Reading the interface of a nanobody designed against a CoA-binding protein

The starting design is a 120-residue nanobody (VHH) that sits across helices and loops of a CoA-binding protein, mainly using CDR2 and CDR3. All structures here are modeled, and every effect on binding is an estimate that has not been tested experimentally.

Target sequence, possibly one domain of the protein: MIESGADLNGRAGRSAPAVAGDPTTEILKTGRTVAVVGLSSRPHRPSHGVAQYLQSAGYRVIPVNPAETEVLGQKCYARLEDIPEHVDIVDVFRRSEFVPEIVEAAIRIGARSVWMQEGVMHAEAAERGRGAGLVVIVNKCILKEHIKRFRLPAD

Starting nanobody: QWQLVESGGGLVQAGGSLRLSCTASGFEHSLSLMGWYRQTAGNEREWVALIYLDVNTTYADSVKGRFTISRDNAKNTVYLQMNSLKPEDTAVYYCTANSRASEVDPEEYWGQGTPVTVSS

This is the structural model for those sequences.
Amino acid sequence: MIESGADLNGRAGRSAPAVAGDPTTEILKTGRTVAVVGLSSRPHRPSHGVAQYLQSAGYRVIPVNPAETEVLGQKCYARLEDIPEHVDIVDVFRRSEFVPEIVEAAIRIGARSVWMQEGVMHAEAAERGRGAGLVVIVNKCILKEHIKRFRLPAD
Amino acid sequence: QWQLVESGGGLVQAGGSLRLSCTASGFEHSLSLMGWYRQTAGNEREWVALIYLDVNTTYADSVKGRFTISRDNAKNTVYLQMNSLKPEDTAVYYCTANSRASEVDPEEYWGQGTPVTVSS
């Protein structure tokens, strides 16, 4: 099971919603701003659909993609460091080899969390982020985890 | 082993309606993404509608307001309700599914397609 990625998240199962002290639930509950790294402007791409879901759930979504100028009605930045406001969650859709530089950027801008989407895994970068005090989620879809905990309506 | 089986296509007059169905079977895991693409002769398949689990839906601009995607997870079936059909909706409609919502390592599956013809 790829998402179990050797328990990089420090948790094996996903059978029950976490209680209010769980770091994943806490960051989803208290976080307001999500920078989506690798967010595509093409509506059929998973990054687009996930970002659209986060907007519908009330998050402020900030696209980060050097190939784009605007996505989902929001100004798109080329780099995390270019974002002129606080970021709670850095949501990563880039290949795993780019994660270390994204984690370093997340630390530099004072983000609270790095969220590696499905298929994105980097053990050393995860340890680096956690050692710097970030909540690090690996190989999980933020949309799926949010639905599991909060159950948003379809409309 | 796996199958995506479409049904509900056919011939309909402009302004009419059709409901497409696609039932998934033989998959080891829940399908995160299901939806519909369509293709006219000589063209690439184009996106129509996608649904993530049973909550988050996206639509091509050309069908928004006319088509509705929905999903019954207990039956592992996705539906496309197509209303106010136009001749330009004529195409072969393909069911698609993905076991992950991933940009990095998507696992895409495709049905055989169901033809829809909208006559003026």
């Amino acid at each position: 099971m790829i998402e179990s990625g050797a328990d990089l998240n420090g948790r094996a199962g996903r059978s029950a919603p976490a209680v209010a002290g769980d770091p994943t639930t806490e960051i989803l509950k208290t976080g307001r701003t999500v920078a989506v790294v690798g967010l595509s402007s093409r509506p059929h791409r998973p990054s687009h659909g996930v970002a659209q879901y986060l907007q519908s759930a009330g998050y402020r979504v900030i696209p980060v993609n050097p190939a784009e100028t605007e996505v989902l009605g929001q100004k798109c930045y080329a780099r995390l460091e270019d974002i002129p406001e606080h970021v709670d969650i850095v949501d990563v859709f880039r290949r795993s080899e780019f994660v270390p530089e994204i984690v370093e950027a997340a630390i530099r801008i004072g983000a609270r969390s790095v969220w590696m989407q499905e298929g994105v895994m980097h053990a050393e970068a995860a340890e680096r982020g956690r050692g710097a005090g970030l909540v690090v989620i690996v190989n999980k879809c933020i949309l799926k985890e949010h639905i599991k905990r909060f159950r948003l309506p379809a409309d | 082993q796996w199958q995506l089986v479409e049904s509900g296509g056919g011939l309909v007059q402009a302004g009419g309606s059709l409901r497409l169905s696609c039932t998934a079977s033989g998959f080891e895991h829940s399908l995160s993404l299901m939806g519909w693409y369509r293709q006219t002769a000589g063209n690439e398949r184009e996106w129509v509608a996608l649904i993530y689990l049973d909550v988050n839906t996206t639509y091509a601009d050309s069908v928004k307001g006319r088509f509705t995607i929905s999903r019954d997870n207990a039956k592992n079936t996705v539906y496309l309700q197509m209303n106010s059909l136009k001749p330009e909706d004529t195409a072969v409609y393909y069911c698609t599914a993905n076991s992950r919502a991933s940009e990095v390592d998507p696992e895409e599956y495709w049905g055989q397609g169901t033809p829809v013809t909208v006559s003026s």

Numbering runs sequentially along each chain, with no antibody scheme applied. In CDR2, Y52 rests against target G49 and L143, V55 touches target I147, and N56 hydrogen-bonds to the backbone of target G49. In CDR3, A101 and S102 hydrogen-bond to target E118, V104 meets target G119, and E103 reaches target R45, P46, S47 and F93. Framework residues W47 and L50 together cover target P43 and H44, while S32 in CDR1 hydrogen-bonds to target K144.

1. With Y52D applied, predicted binding is sharply reduced. The tyrosine lies against target G49 and L143, whereas the aspartate mutant has no reliable pose. A short, charged side chain is probably a poor substitute for a ring on this nonpolar surface. The starting design remains the current lead.

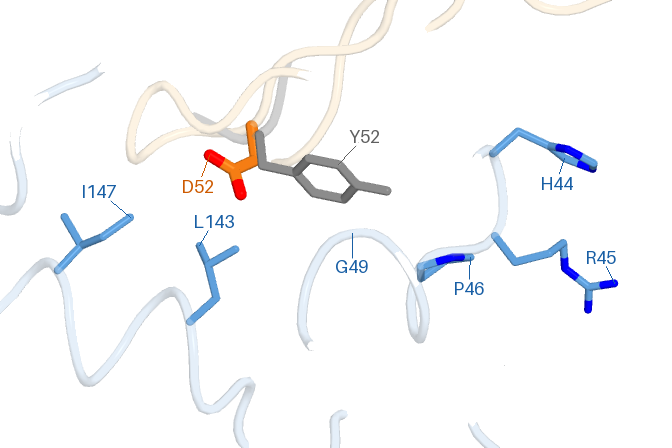
Y52D laid onto the earlier design's pose, with the old side chain gray, the new one orange, and target residues including G49 and L143 blue. Throughout, dashed lines are the polar contacts of just the one model drawn; the description keeps to bonds found in a majority of the models.

2. For the E103Y mutant, the computed strength of binding shrinks. The glutamate forms a salt bridge with target R45 and hydrogen-bonds to both the backbone and side chain of target S47. The mutant cannot be placed with confidence, but a bulky, neutral ring seems unlikely to reproduce that polar network. E103 stays.

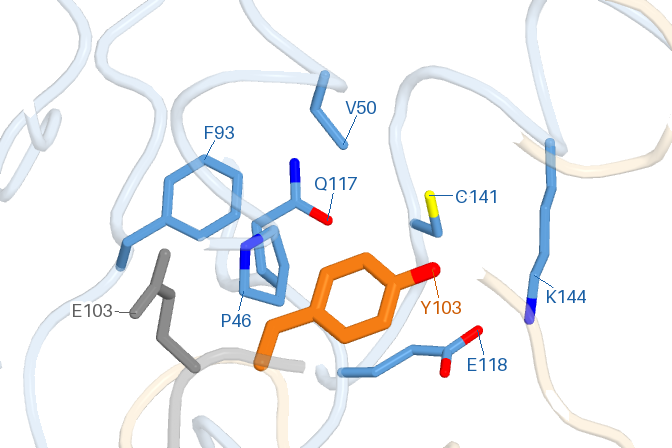
E103Y with target residues including P46, F93 and E118.

3. Swapping in A101F+V104I is expected to make the nanobody a stronger binder. F101 keeps the backbone hydrogen bond to target E118 and adds packing against target V50, C141 and K144. Binder position 104 moves from target G119 to R95, and binder V55 picks up target Y53. Filling space that alanine leaves open is a plausible benefit, although neither edit is tested alone. This pair becomes the current lead.

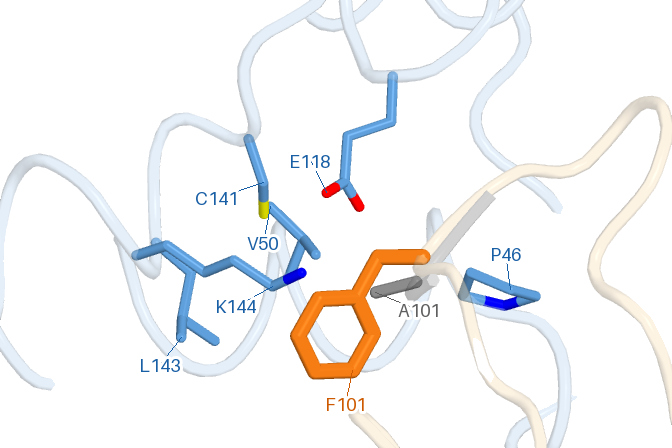
A101F with target residues including V50, C141 and K144.

4. Introduced into the current lead, D54G produces a large loss in modeled binding. The aspartate makes a salt bridge with target R151, and the glycine mutant yields no trustworthy pose. Losing the charge and making CDR2 more flexible could both contribute, and the two cannot be separated here. D54 is retained.

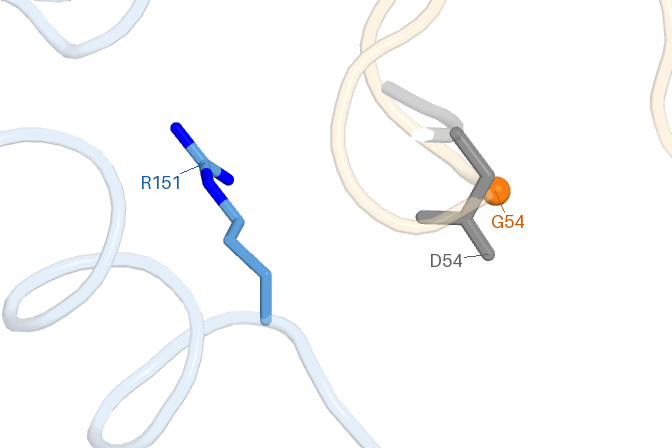
D54G beside target R151.

5. Set against the current lead, E103D is predicted to underperform it. Aspartate keeps the hydrogen bonds to target S47, but the salt bridge to target R45 gives way to a backbone hydrogen bond. The pose shifts, breaking the links from binder S32, Y52 and D54 to target K144, R45 and R151, respectively. In this background, accommodating a side chain one carbon shorter may cost contacts elsewhere. The edit is dropped.

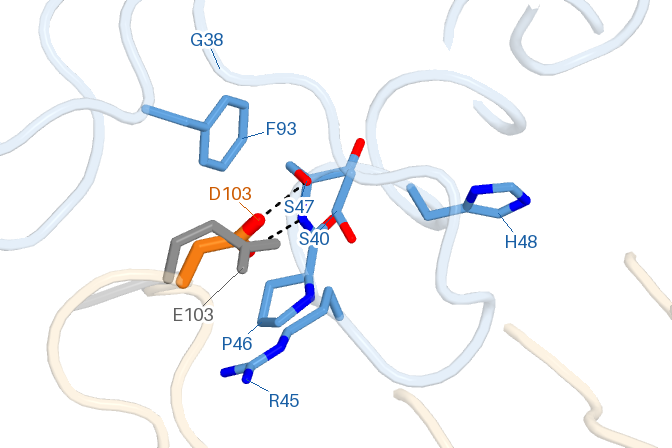
E103D with target residues including R45, S47 and F93.

6. Where Y52I is made, predicted affinity slips. Isoleucine still touches target G49 and L143, but it lacks the hydrogen bond that tyrosine makes to the target R45 backbone in the current lead. Binder F101 also loses contact with target K144. Nonpolar character alone seems insufficient, perhaps because a branched chain fits less well than a flat ring. The current lead is unchanged.

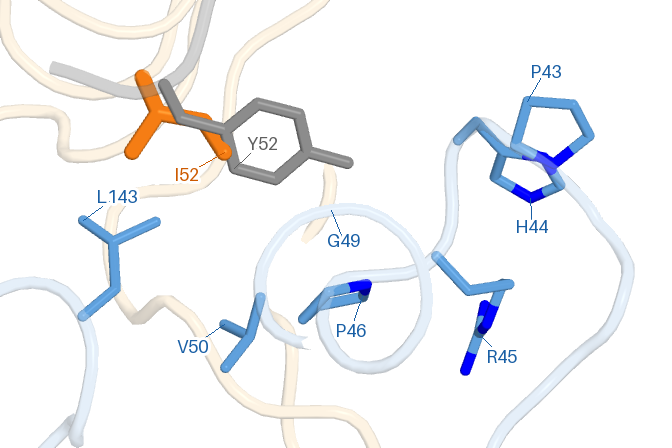
Y52I with target residues including R45, G49 and L143.

7. With Y52F applied, modeled binding is enhanced. Phenylalanine also gives up the hydrogen bond to target R45, so that bond is dispensable. The ring now lies against target P46 and G49, and binder V55 gains the contact with target L143. Alongside the aspartate and isoleucine results, this suggests a preference for an aromatic face, which can lie close to a helix where glycine leaves room. F52 is carried forward.

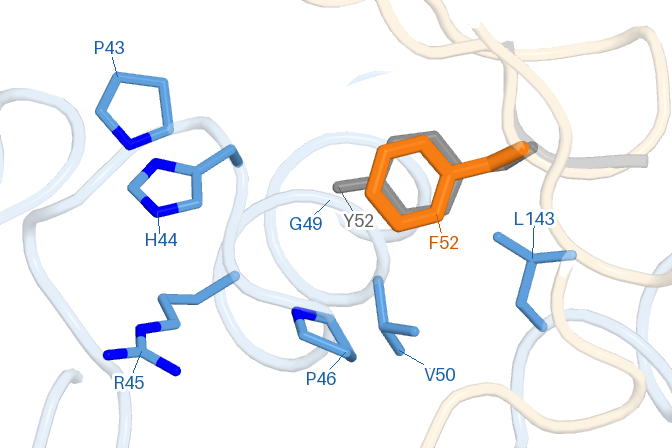
Y52F with target residues including P46, G49 and L143.

8. For the T58N mutant, the predicted strength of binding grows. Threonine at this CDR2 position simply touches target P43. Asparagine preserves that contact and adds hydrogen bonds to the target P43 backbone and to target Q52. Its amide can both donate and accept, and probably reaches partners that the threonine hydroxyl cannot. N58 joins the current lead.

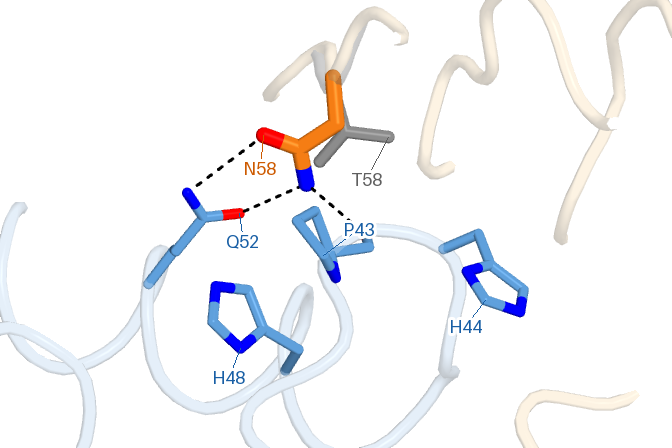
T58N with target P43, H44, H48 and Q52.

9. Swapping in V55D is expected to leave the nanobody about as good a binder. Valine sits against target Y53, L143 and I147, while aspartate finds no lasting partner. The binder's D54 salt bridge and N56 hydrogen bond also disappear. However, binder L53, D54 and F101 gain packing against target I147, Y53 and L143, respectively, which may offset those losses. V55 stays.

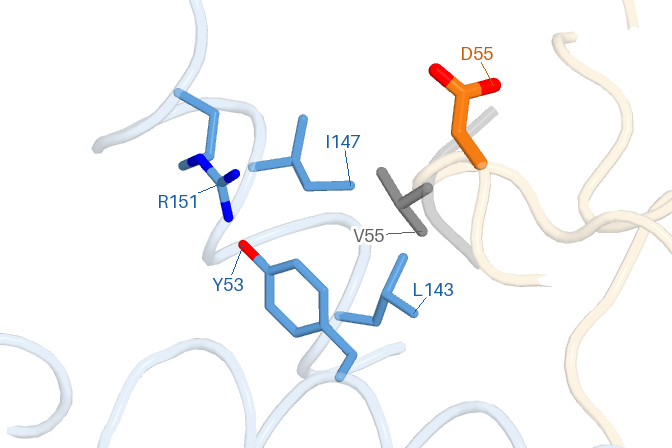
V55D with target Y53, L143, I147 and R151.

10. Introduced into the current lead, F101L produces a gain in computed binding. Leucine lets go of target P46 but keeps target V50, C141 and K144, along with the backbone hydrogen bond to target E118. Next door, binder S102 gains packing against that glutamate. The smaller hydrophobe may let CDR3 settle more comfortably, though the contacts change only modestly. L101 is carried forward.

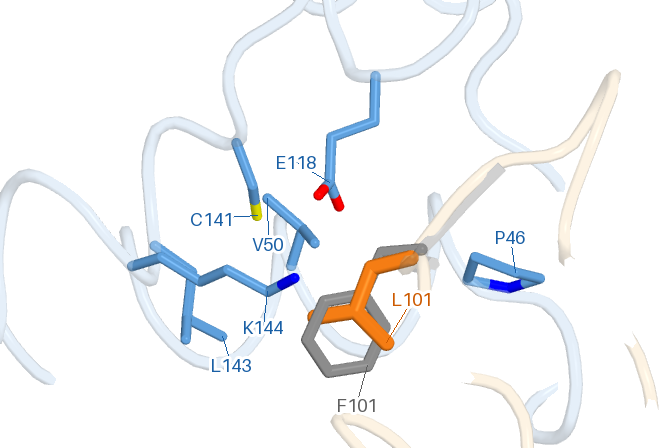
F101L with target residues including V50, E118 and C141.

11. Compared with the current lead, S99D falls far behind in predicted binding. This CDR3 serine hydrogen-bonds through its backbone to target K144, which the aspartate only grazes. Binder S102 also loses its packing against target E118. The added charge might disturb the loop, but the contacts do not explain so large a drop. The edit is discarded.

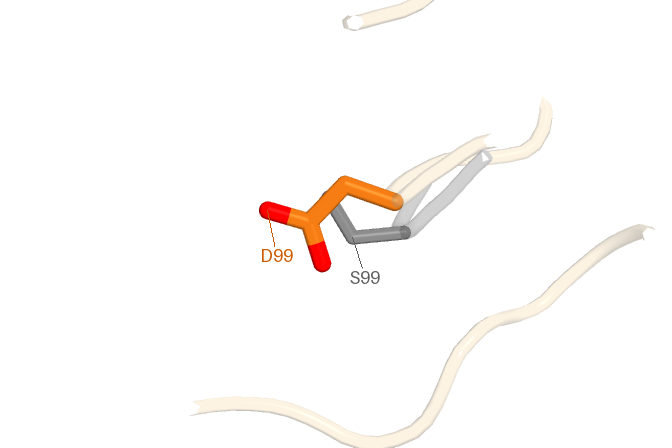
S99D, with no target residue close enough to be drawn.

12. Where R100S is made, modeled affinity is roughly preserved. Arginine leans on target E118, while serine hardly reaches target E118 or K144. Nearby contacts reshuffle: binder S99 loses its bond to target K144, binder L101 trades target V50 for P46, and binder E103 trades packing against target P46 for a backbone bond to target R45. The long, positive side chain appears dispensable, but with no gain the current lead keeps R100.

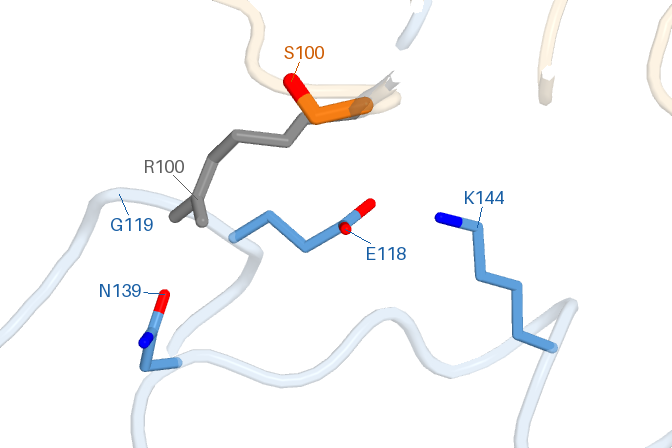
R100S with target E118, G119, N139 and K144.

13. With F52G+S99Q applied, predicted binding is greatly reduced. Glycine loses the ring's contacts with target R45 and G49, while glutamine retains the backbone bond to target K144. Binder L53 leaves target L143, and binder V55 leaves target Y53 and I147, although binder D54 and N56 find new contacts. The missing ring is the likelier cause, but this pair does not isolate it. Neither edit is kept.

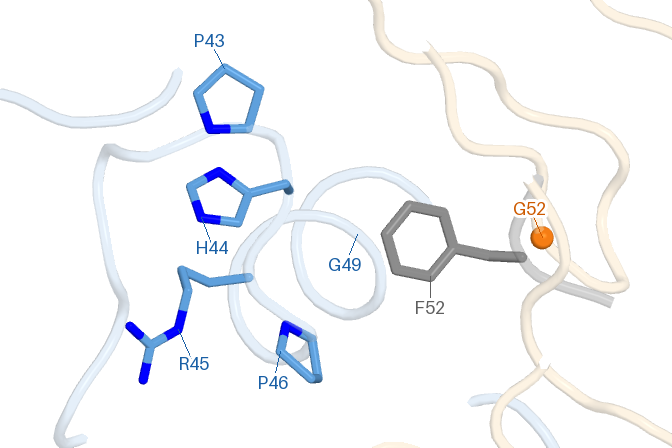
F52G with target residues including R45, P46 and G49.

14. For the S99G mutant, the computed strength of binding persists at about the same level. Like aspartate, glycine loses the backbone bond to target K144 and makes only glancing contact. That bond therefore seems unnecessary, and the S99D penalty more likely comes from the aspartate side chain itself. S99 stays.

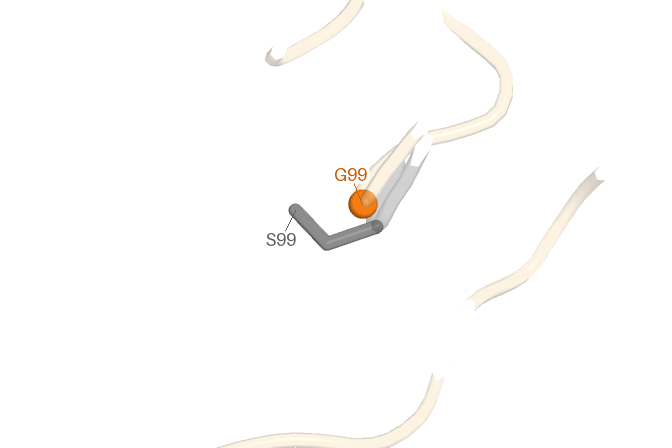
S99G, with no target residue near enough to appear.

15. Swapping in S102M is expected to leave a much weaker binder. Serine nestles against target E118 and hydrogen-bonds to its backbone. Methionine cannot replace that hydroxyl and may be too long for the space, though the lack of a dependable pose makes this tentative. S102 is retained.

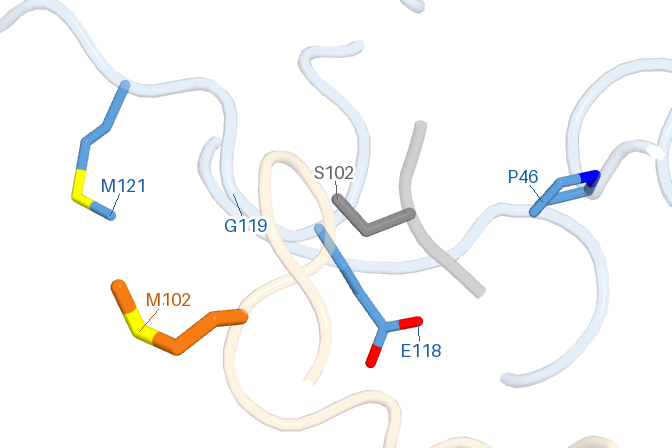
S102M laid onto the earlier design's pose, with target P46, E118, G119 and M121.

16. Introduced into the current lead, E103D+I104V produces essentially no net change in predicted binding. Aspartate again holds target S47 while losing the salt bridge to target R45, and it no longer touches target P46 or F93. Valine keeps isoleucine's contact with target R95, and binder S102 loses packing against target E118. Since E103D alone fares worse in mutant 5, either valine or the intervening edits may help accommodate it. The current lead stands.

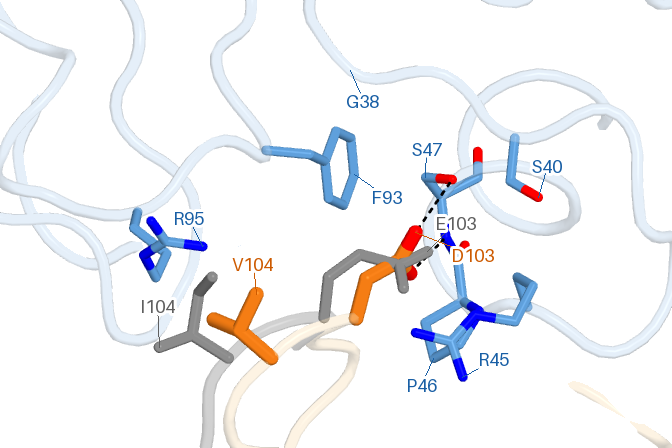
E103D+I104V with target residues including R45, S47, F93 and R95.

17. Set against the current lead, L101T is predicted to underperform it by a wide margin. Threonine adds a hydrogen bond to target E118 and still touches target C141, but loses target V50 and K144. The links from binder S32, V55 and N58 to target K144, I147 and the P43 backbone also go, despite new contacts from binder F52 and E103. An extra polar bond apparently cannot replace hydrophobic bulk here, so L101 stays.

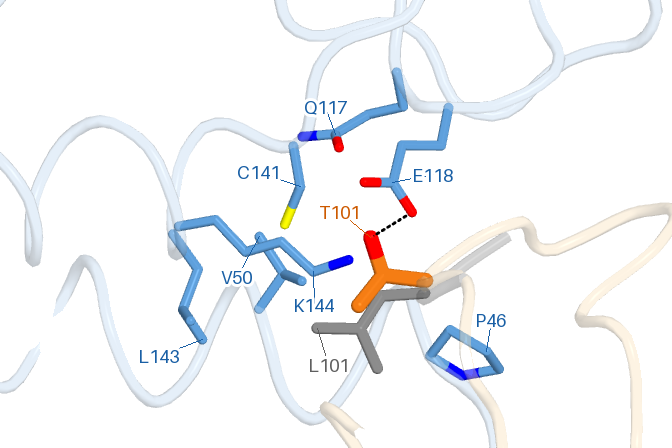
L101T with target residues including V50, E118, C141 and K144.

The best design overall is mutant 10, which carries Y52F+T58N+A101L+V104I relative to the start. Its predicted binding is far better than the starting design's, and its interface is modeled with confidence.

Final nanobody: QWQLVESGGGLVQAGGSLRLSCTASGFEHSLSLMGWYRQTAGNEREWVALIFLDVNTNYADSVKGRFTISRDNAKNTVYLQMNSLKPEDTAVYYCTANSRLSEIDPEEYWGQGTPVTVSS

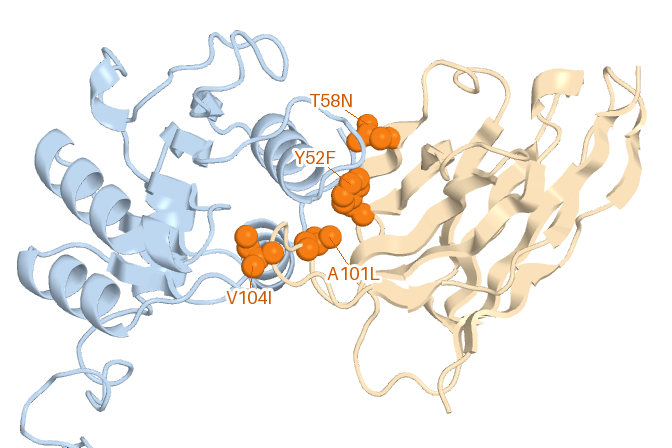
The whole final complex, with the target pale blue, the binder pale orange, and side chains that differ from the start as orange spheres.

For this target, the predictions favor two hydrophobic anchors supported by well-placed polar groups. Binder position 52 does best with an aromatic ring over target G49, preferably phenylalanine. Position 101 wants a substantial nonpolar side chain against target V50, C141 and K144, with leucine ahead of phenylalanine. Around them, the models favor asparagine at 58 to bridge target P43 and Q52, a small serine at 102 beside target E118, and aspartate over glycine at 54. Position 103 suits an acid facing target R45 and S47, with glutamate the safer choice.

Binder positions 55 and 100 tolerate the edits tried, and 99 accepts glycine. The predictions argue against removing the ring at 52, putting a small polar residue at 101, adding bulk at 102 or 103, or placing aspartate at 99.